# Mutating a nanobody against a polymerase beta nucleotidyltransferase domain

The target is a polymerase beta nucleotidyltransferase domain-containing protein from Sphingobacteriaceae.

Target sequence: MTDYLKIVKEIILKRVPLRDYSVFLFGSRARATNHDKSDIDVGVWGNAPLSKFLKSDLQDELDESIVPYKIDVIDFYKASDEFKAQALQKIEIWSLSKDSKLNSEASPKL

Starting nanobody (both chains are numbered sequentially): QVQLQESGGGLVQAGGSLRLSCATSTHTSGLLIVAWFRQAPGKEREFVAVLLWETGITDYANSVKNRFTISRDNAKNTVYLQMNSLKPEDTAVYYCAALEGNIFTILAEYYNNWGQGTQVTVSS

Modelled complex:
């Protein structure tokens, strides 16, 4: 059985500057409520927006991988408070940034 | 598996304060996430507060935000819940729970280590 989450994790952790950004799985796969073809939702969160160039390159590498599912990389810096509150009820942490500041009125942002 | 021992419950008048303690054993696998839940008679267990041990990241239920503070003491391997401005509706059994690994969650069903509970009673 091919471990597609491991492939996605390796691609993302290679490209994202982990000193500045935390990386985590969220959505149905983090909650274990996913179906066979559910999206893979990955959050990236730092004290500044993720570079558009970096995000584009990351998405291109993910699209060219053998992973057969849609992979959504979401920059939580720009996400609404409502989206963050729902997404962060349960997450699987892939990397924590010590330099990321968390300012939450509802939930920690990592 | 992390072992948990709660203490500090009791009877307190409304407006008062109480500090709960959750002594933890040393964790050996991944990150340590420690949470407080509470259960009033006839109600479901509800989330109160959570702390990610390694970073100090916290979250709180809206009903306790700004009144309760979760914290840690690394030297004593202990998580605290400081409860201020207590109200009769805070009356419940309070449970410490822990999860090792890389899952951060406010959802009780994912926690696999639980203390025995400590009673907090807030009189009006």
């Amino acid at each position: 059985m091919t471990d597609y989450l491991k492939i996605v994790k390796e691609i993302i952790l290679k490209r994202v500057p982990l000193r500045d950004y935390s990386v985590f799985l969220f959505g149905s796969r983090a909650r274990a409520t996913n179906h066979d073809k559910s999206d893979i939702d990955v959050g990236v969160w730092g004290n500044a927006p993720l570079s558009k160039f970096l995000k584009s390159d990351l998405q291109d590498e993910l699209d060219e991988s053998i992973v057969p599912y849609k992979i959504d990389v979401i920059d939580f810096y720009k996400a609404s408070d409502e989206f963050k509150a729902q997404a962060l009820q349960k997450i699987e942490i892939w990397s924590l940034s010590k330099d990321s500041k968390l300012n939450s009125e509802a939930s920690p942002k990592l | 598996q992390v072992q948990l021992q709660e203490s500090g419950g009791g009877l307190v008048q409304a407006g008062g304060s109480l500090r709960l303690s959750c002594a933890t054993s040393t964790h050996t696998s991944g990150l340590l996430i420690v949470a407080w839940f509470r259960q009033a008679p006839g109600k479901e267990r509800e989330f109160v507060a959570v702390l990610l041990w390694e970073t100090g990241i916290t979250d709180y239920a809206n009903s306790v935000k700004n009144r309760f503070t979760i914290s840690r003491d690394n030297a004593k391997n202990t998580v605290y819940l400081q409860m201020n401005s207590l109200k009769p509706e805070d009356t419940a059994v309070y449970y410490c729970a822990a999860l090792e690994g890389n899952i951060f969650t406010i959802l009780a069903e994912y926690y696999n280590n639980w203390g025995q509970g400590t009673q907090v009673t807030v009189s009006s």

All structures and binding outcomes here come from computation, and none has been measured.

## 1. I57K+Y110W

With I57K+Y110W, predicted binding is far weaker than for the starting design, our initial reference. In that design, I57 in CDR2 rests against target L102, P108 and L110, while Y110 in CDR3 touches target K90 and hydrogen-bonds to the backbone of target R31. Lysine brings charge to a greasy patch and tryptophan lacks the hydroxyl, so either could be responsible. The mutant has no reliable pose to inspect.

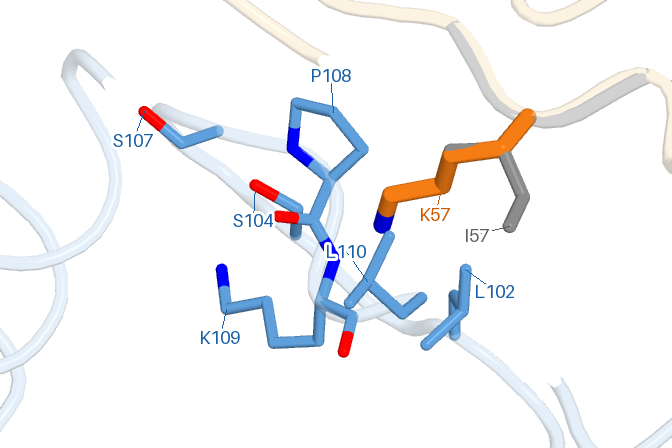
I57K (old side chain gray, new orange) overlaid on the reference pose near target L102, P108 and L110 (blue). Here and below, any dashes link polar atoms that lie close in one sampled model; the description keeps to bonds found in a majority of the models.

## 2. L31I+Y110A

L31I+Y110A is predicted to bind much worse, and the model cannot place it confidently. L31 in CDR1 normally lies against target I93 and L96. Isoleucine keeps the hydrophobicity but changes the shape, while alanine removes the whole ring at 110. Their effects cannot be separated.

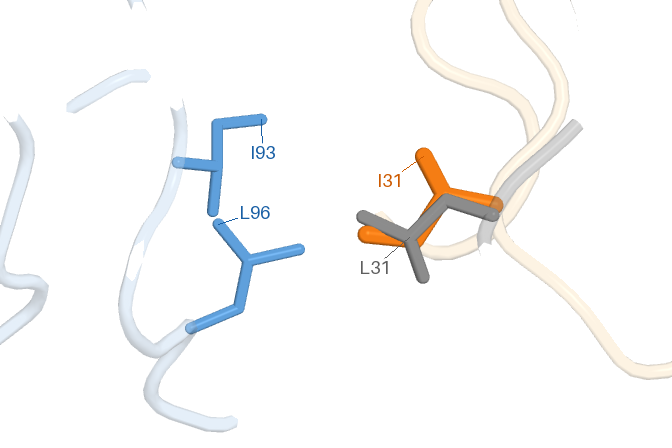
L31I beside target I93 and L96.

## 3. I106Y

I106Y is expected to hurt badly. I106 in CDR3 leans on target Q89 and forms a backbone-to-backbone hydrogen bond with it. No dependable pose remains with tyrosine, perhaps because the ring is too bulky to let the backbones meet.

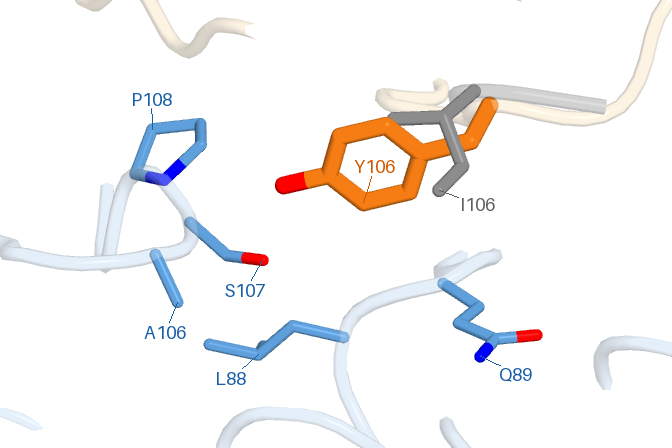
I106Y overlaid on the reference pose near target L88 and Q89.

## 4. L52Y+F104D

L52Y+F104D is far less likely to bind, by the model, and its placement is uncertain. L52 in CDR2 contacts target L96, and F104 in CDR3 covers target I91 while pairing with its backbone. Tyrosine may crowd the former site, and aspartate puts charge against a hydrophobic side chain at the latter.

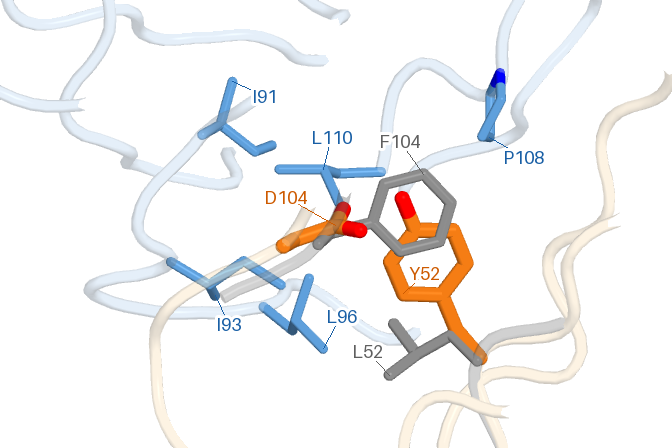
L52Y+F104D overlaid on the reference pose near target I91, I93 and L96.

## 5. N102H

Predicted binding falls sharply with N102H. N102 in CDR3 hydrogen-bonds to the backbone of target I93 through both its own backbone and its side chain. A histidine ring probably cannot reproduce that compact geometry, though there is no trustworthy pose to confirm it.

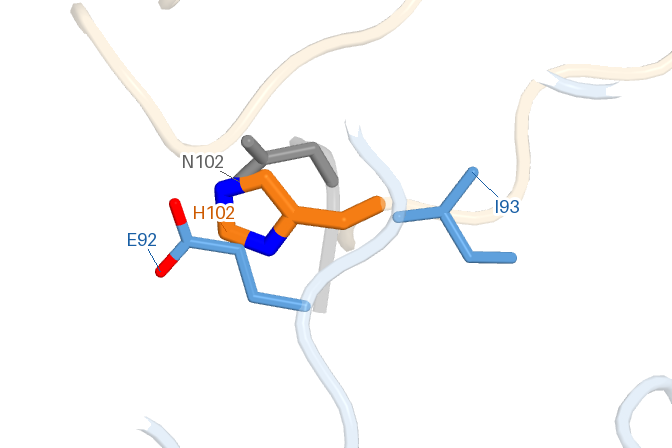
N102H beside target E92 and I93.

## 6. F104Y

F104Y is predicted to bind better and becomes the reference. Like phenylalanine, tyrosine sits against target I91 and keeps the backbone hydrogen bond to it. The added hydroxyl has no evident partner, so the contacts do not explain the gain.

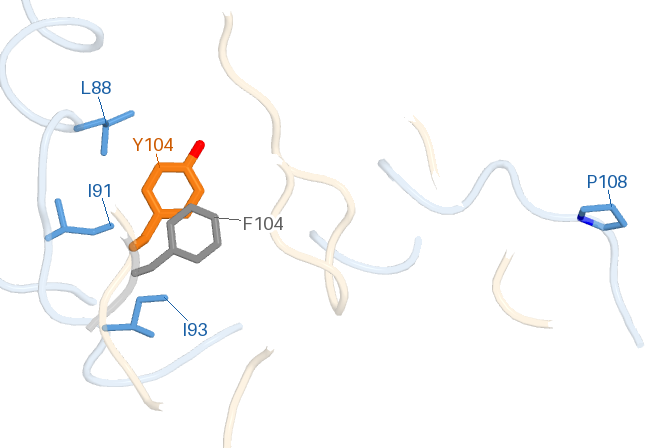
F104Y among target L88, I91 and I93.

## 7. I106L

I106L leaves predicted binding about the same, so the reference stays. Leucine preserves both the packing and the backbone bond with target Q89. The pose shifts, and binder L107 now touches Q89 too. Unlike tyrosine, an aliphatic residue of the same size appears to fit.

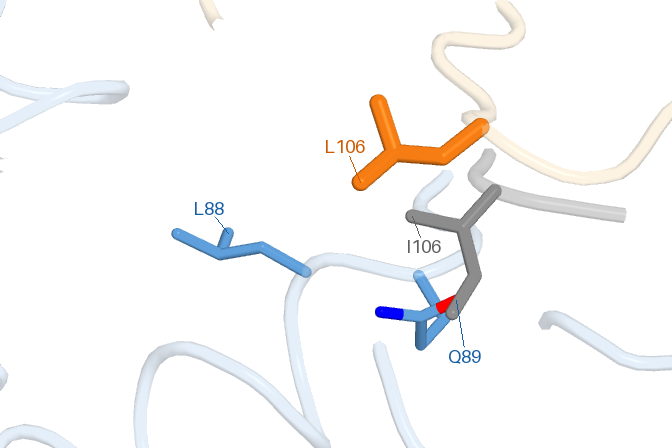
I106L beside target L88 and Q89.

## 8. L52Y+Y104W

L52Y+Y104W is expected to hurt a great deal and gives no convincing pose. It enlarges both the residue facing target L96 and the one covering target I91. L52Y has now appeared in two large losses, which makes it a suspect, but neither mutant isolates it.

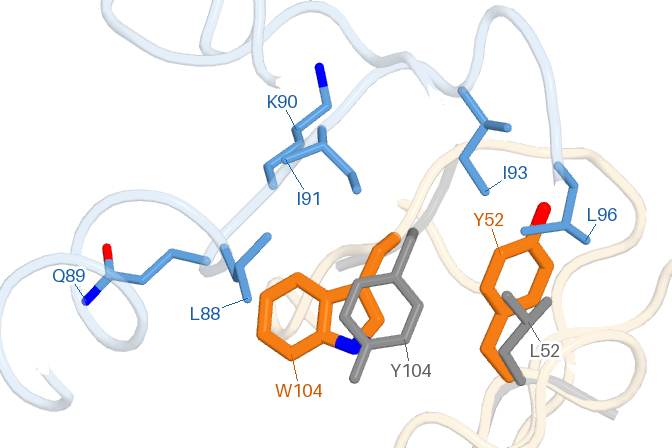
L52Y+Y104W overlaid on the reference pose near target L88, I91, I93 and L96.

## 9. T105I

T105I is much less likely to bind, by the model, which finds no settled pose. T105 in CDR3 nestles against target K90 and hydrogen-bonds to the backbone of target Q89. Isoleucine is also beta-branched but is larger and has no hydroxyl, so lost polarity or crowding could be the cause.

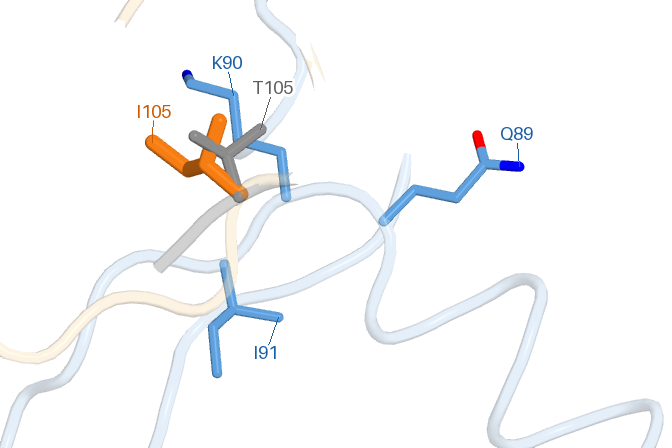
T105I overlaid on the reference pose near target Q89, K90 and I91.

## 10. T55G+I106L

T55G+I106L makes little difference to predicted binding and is not kept. Glycine at 55 in CDR2 only grazes target L96, which threonine rested against, while L106 retains the contacts with target Q89. Since I106L alone is neutral, the threonine side chain seems dispensable.

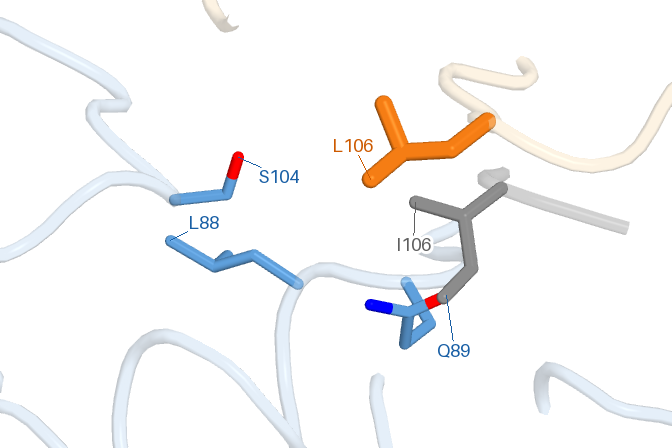
I106L with target L88, Q89 and S104.

## 11. Y110L

Y110L is predicted to bind far worse, with no credible pose. In this reference, Y110's contact is with the side chain of target K90. A flat ring can lie along a lysine's hydrocarbon stem, and leucine may replace it poorly. The earlier losses involving tryptophan and alanine are consistent with a specific preference for tyrosine.

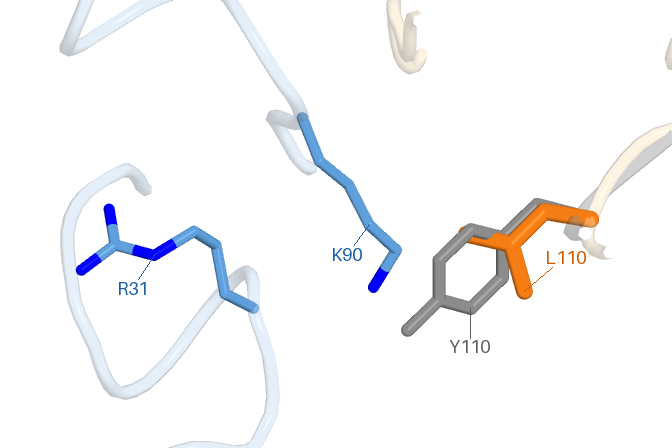
Y110L overlaid on the reference pose near target R31 and K90.

## 12. I106L+E109S

Predicted binding is weaker for I106L+E109S. L106 holds target Q89 as before, and neither glutamate nor serine at 109 in CDR3 makes a lasting target contact. The neutrality of I106L points to E109S, but the contacts offer no explanation.

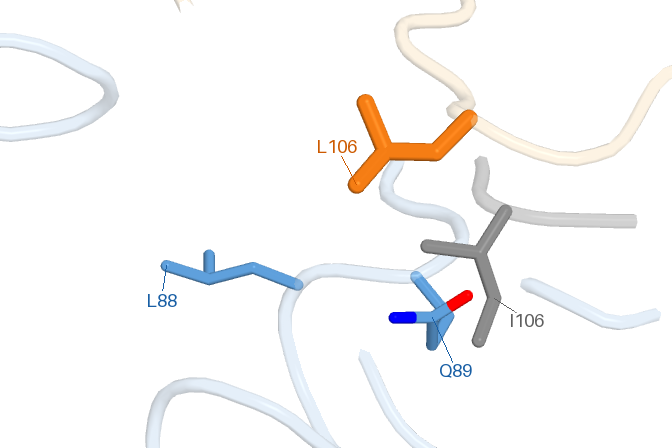
I106L next to target L88 and Q89.

## 13. L31R+G56N

L31R+G56N is expected to hurt. Arginine at binder position 31 gives up leucine's contacts with target I93 and L96, and position 56 in CDR2 stays off the target with either residue. As the pose moves, binder I103 loses target E92, while binder I57 and L107 reach target L96 and Q89 respectively. Lost hydrophobic packing is a plausible cause, though replacing the glycine could also strain CDR2.

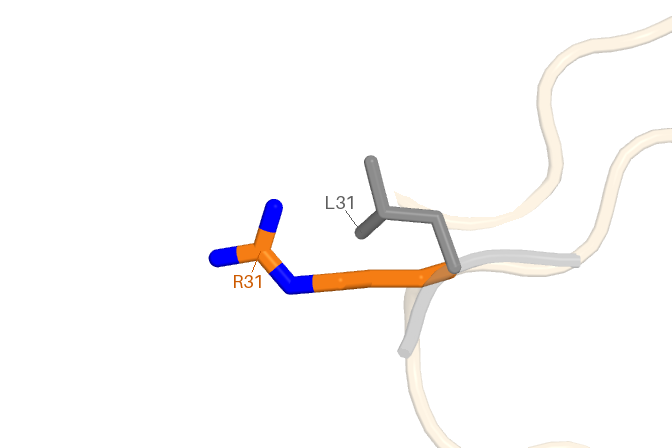
L31R with the reference nanobody overlaid on the new pose, and no target residue near enough to draw.

## 14. Y104W+I106L

Y104W+I106L is more likely to bind, by the model, and both mutations enter the reference. W104 keeps the packing and backbone bond with target I91 and extends to target I93, which binder L31 releases as the pose shifts. L106 maintains the contacts with target Q89.

I106L was neutral alone, so the larger ring probably supplies the gain. This also strengthens the case against L52Y in mutant 8.

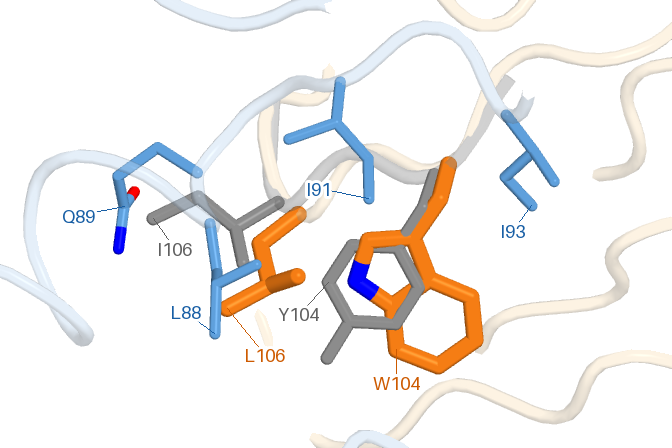
Y104W+I106L against target L88, Q89, I91 and I93.

## 15. W104F

W104F is predicted to bind worse, so tryptophan stays. Phenylalanine still touches target I91 and I93 and keeps the backbone bond, and a shift brings binder L52 onto target L96. The contacts alone do not account for the drop, but the smaller ring may cover the patch less fully.

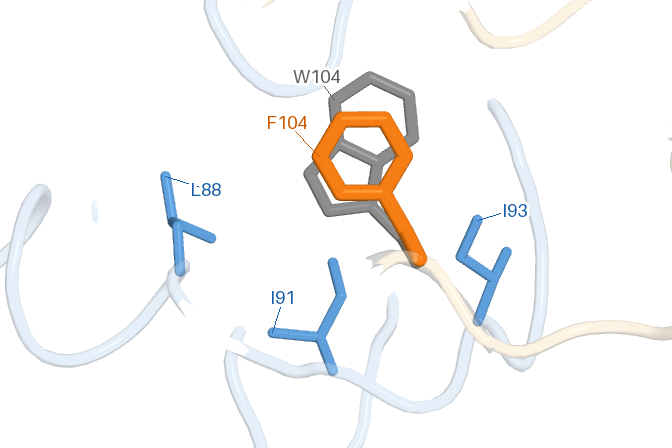
W104F among target L88, I91 and I93.

## 16. T55G+I57R

Predicted binding is stronger with T55G+I57R, which becomes the reference. T55 only brushed target L96 and P108, whereas G55 forms a backbone hydrogen bond to target S104. I57 touched target L102 and N103, whereas R57 lies against target W45 and L102 and hydrogen-bonds to the L102 backbone. The pose shifts, bringing binder L31 against target I93 and L96, and binder L52 against L96.

Arginine suits such a site because it offers both packing surface and hydrogen-bond donors, and glycine may let the loop approach more closely. Neither mutation is tested alone here, so the credit goes to the pair.

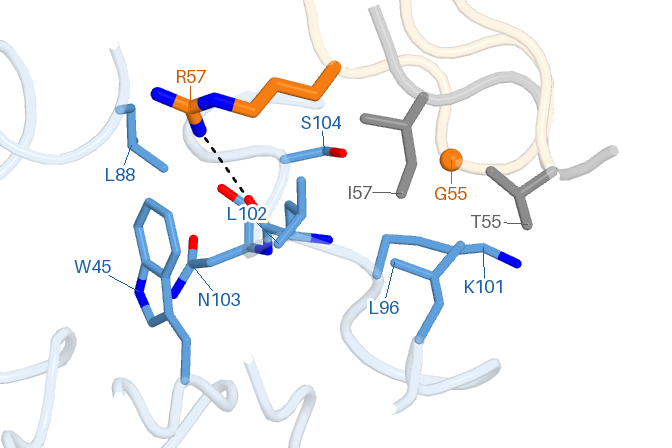
T55G+I57R near target W45, L96, L102, N103 and S104.

## 17. T105I

On this reference, T105I is again expected to hurt severely. T105 still contacts target K90 and bonds to the backbone of target Q89, and the mutant again has no reliable placement. The same result in two backgrounds suggests a real preference for the small, polar side chain.

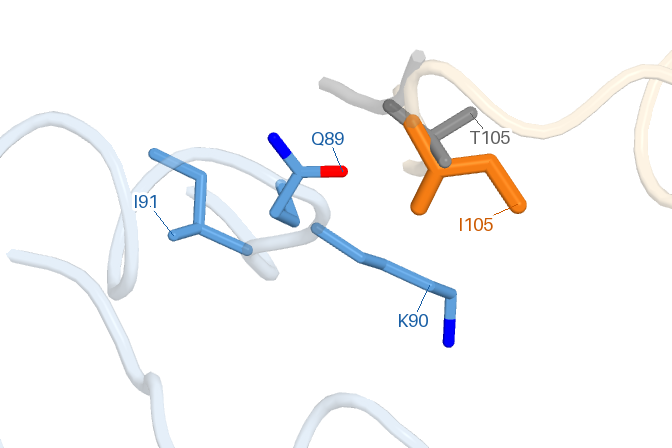
T105I overlaid on the reference pose beside target Q89, K90 and I91.

## 18. R57I+N102L

R57I+N102L is far less likely to bind, by the model, and its pose is unresolved. The new side chains cannot make the hydrogen bonds that R57 makes to the backbone of target L102 and N102 makes to that of target I93. Isoleucine at 57 was compatible with earlier references, so N102L is the stronger suspect, though it is not isolated.

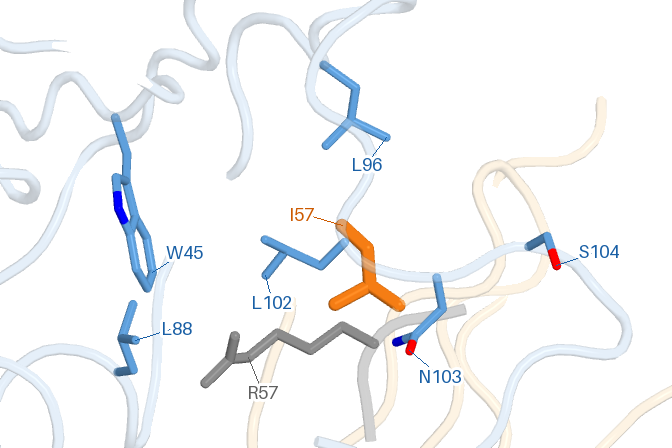
R57I near target W45, L102 and N103.

## 19. N102D+Y110E

N102D+Y110E is predicted to bind worse and is not kept. D102 retains the backbone pairing with target I93 but loses the side-chain bond, and it puts negative charge near target E92. E110 still lies along target K90 and gains a salt bridge to it, but loses tyrosine's bond to the backbone of target R31.

Elsewhere, binder G55 and R57 gain hydrogen bonds to target N103 and K101 respectively. Binder L52 leaves target L96, W104 leaves target L88, and T105 loses its bond to target Q89. The new interactions apparently do not make up for the repulsion and lost contacts.

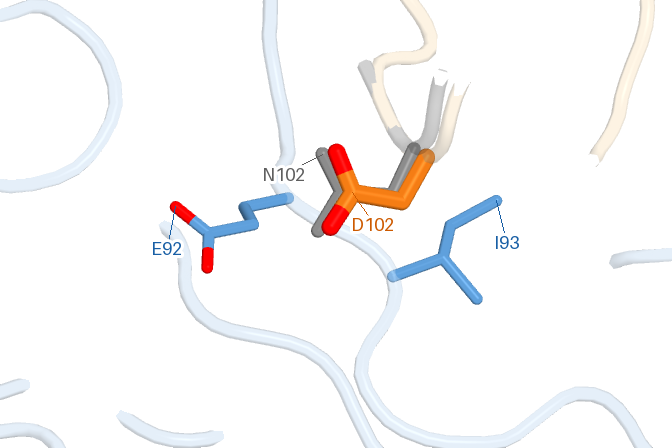
N102D beside target E92 and I93.

## What the predictions favor

The best design is mutant 16, which carries T55G+I57R+F104W+I106L relative to the start. It has a confidently modelled interface and is predicted to bind far better than the starting nanobody.

Final sequence: QVQLQESGGGLVQAGGSLRLSCATSTHTSGLLIVAWFRQAPGKEREFVAVLLWEGGRTDYANSVKNRFTISRDNAKNTVYLQMNSLKPEDTAVYYCAALEGNIWTLLAEYYNNWGQGTQVTVSS

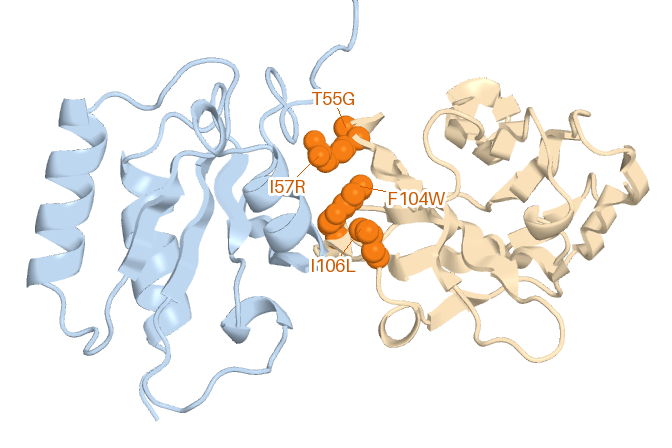
The final complex, with the target pale blue, the nanobody pale orange and the mutated side chains as orange spheres.

The core of the modelled interface is CDR3 running along the target from Q89 to I93. The backbones of binder N102, W104 and L106 pair with target I93, I91 and Q89 respectively, and binder I103 lies against target K90 and E92.

The predictions favor a large aromatic at binder position 104, ideally tryptophan, which in the final design covers target L88 and I91 and hydrogen-bonds to the L88 backbone. They favor asparagine at 102 and threonine at 105, small polar residues that bond to the target's backbone. Leucine or isoleucine suits 106, and tyrosine is preferred at 110, against target K90 and R31.

Around that core, the favored designs keep leucines at binder 31 and 52 over the hydrophobic patch of target I93, L96 and L102. They pair G55 with R57 to reach target S104, L102 and W45.

The clearest mutations to avoid are N102H, T105I, I106Y and Y110L, each a large predicted loss on its own. L52Y, E109S and charged residues at binder 31, 102 or 104 also look unfavorable, although that evidence comes only from double mutants.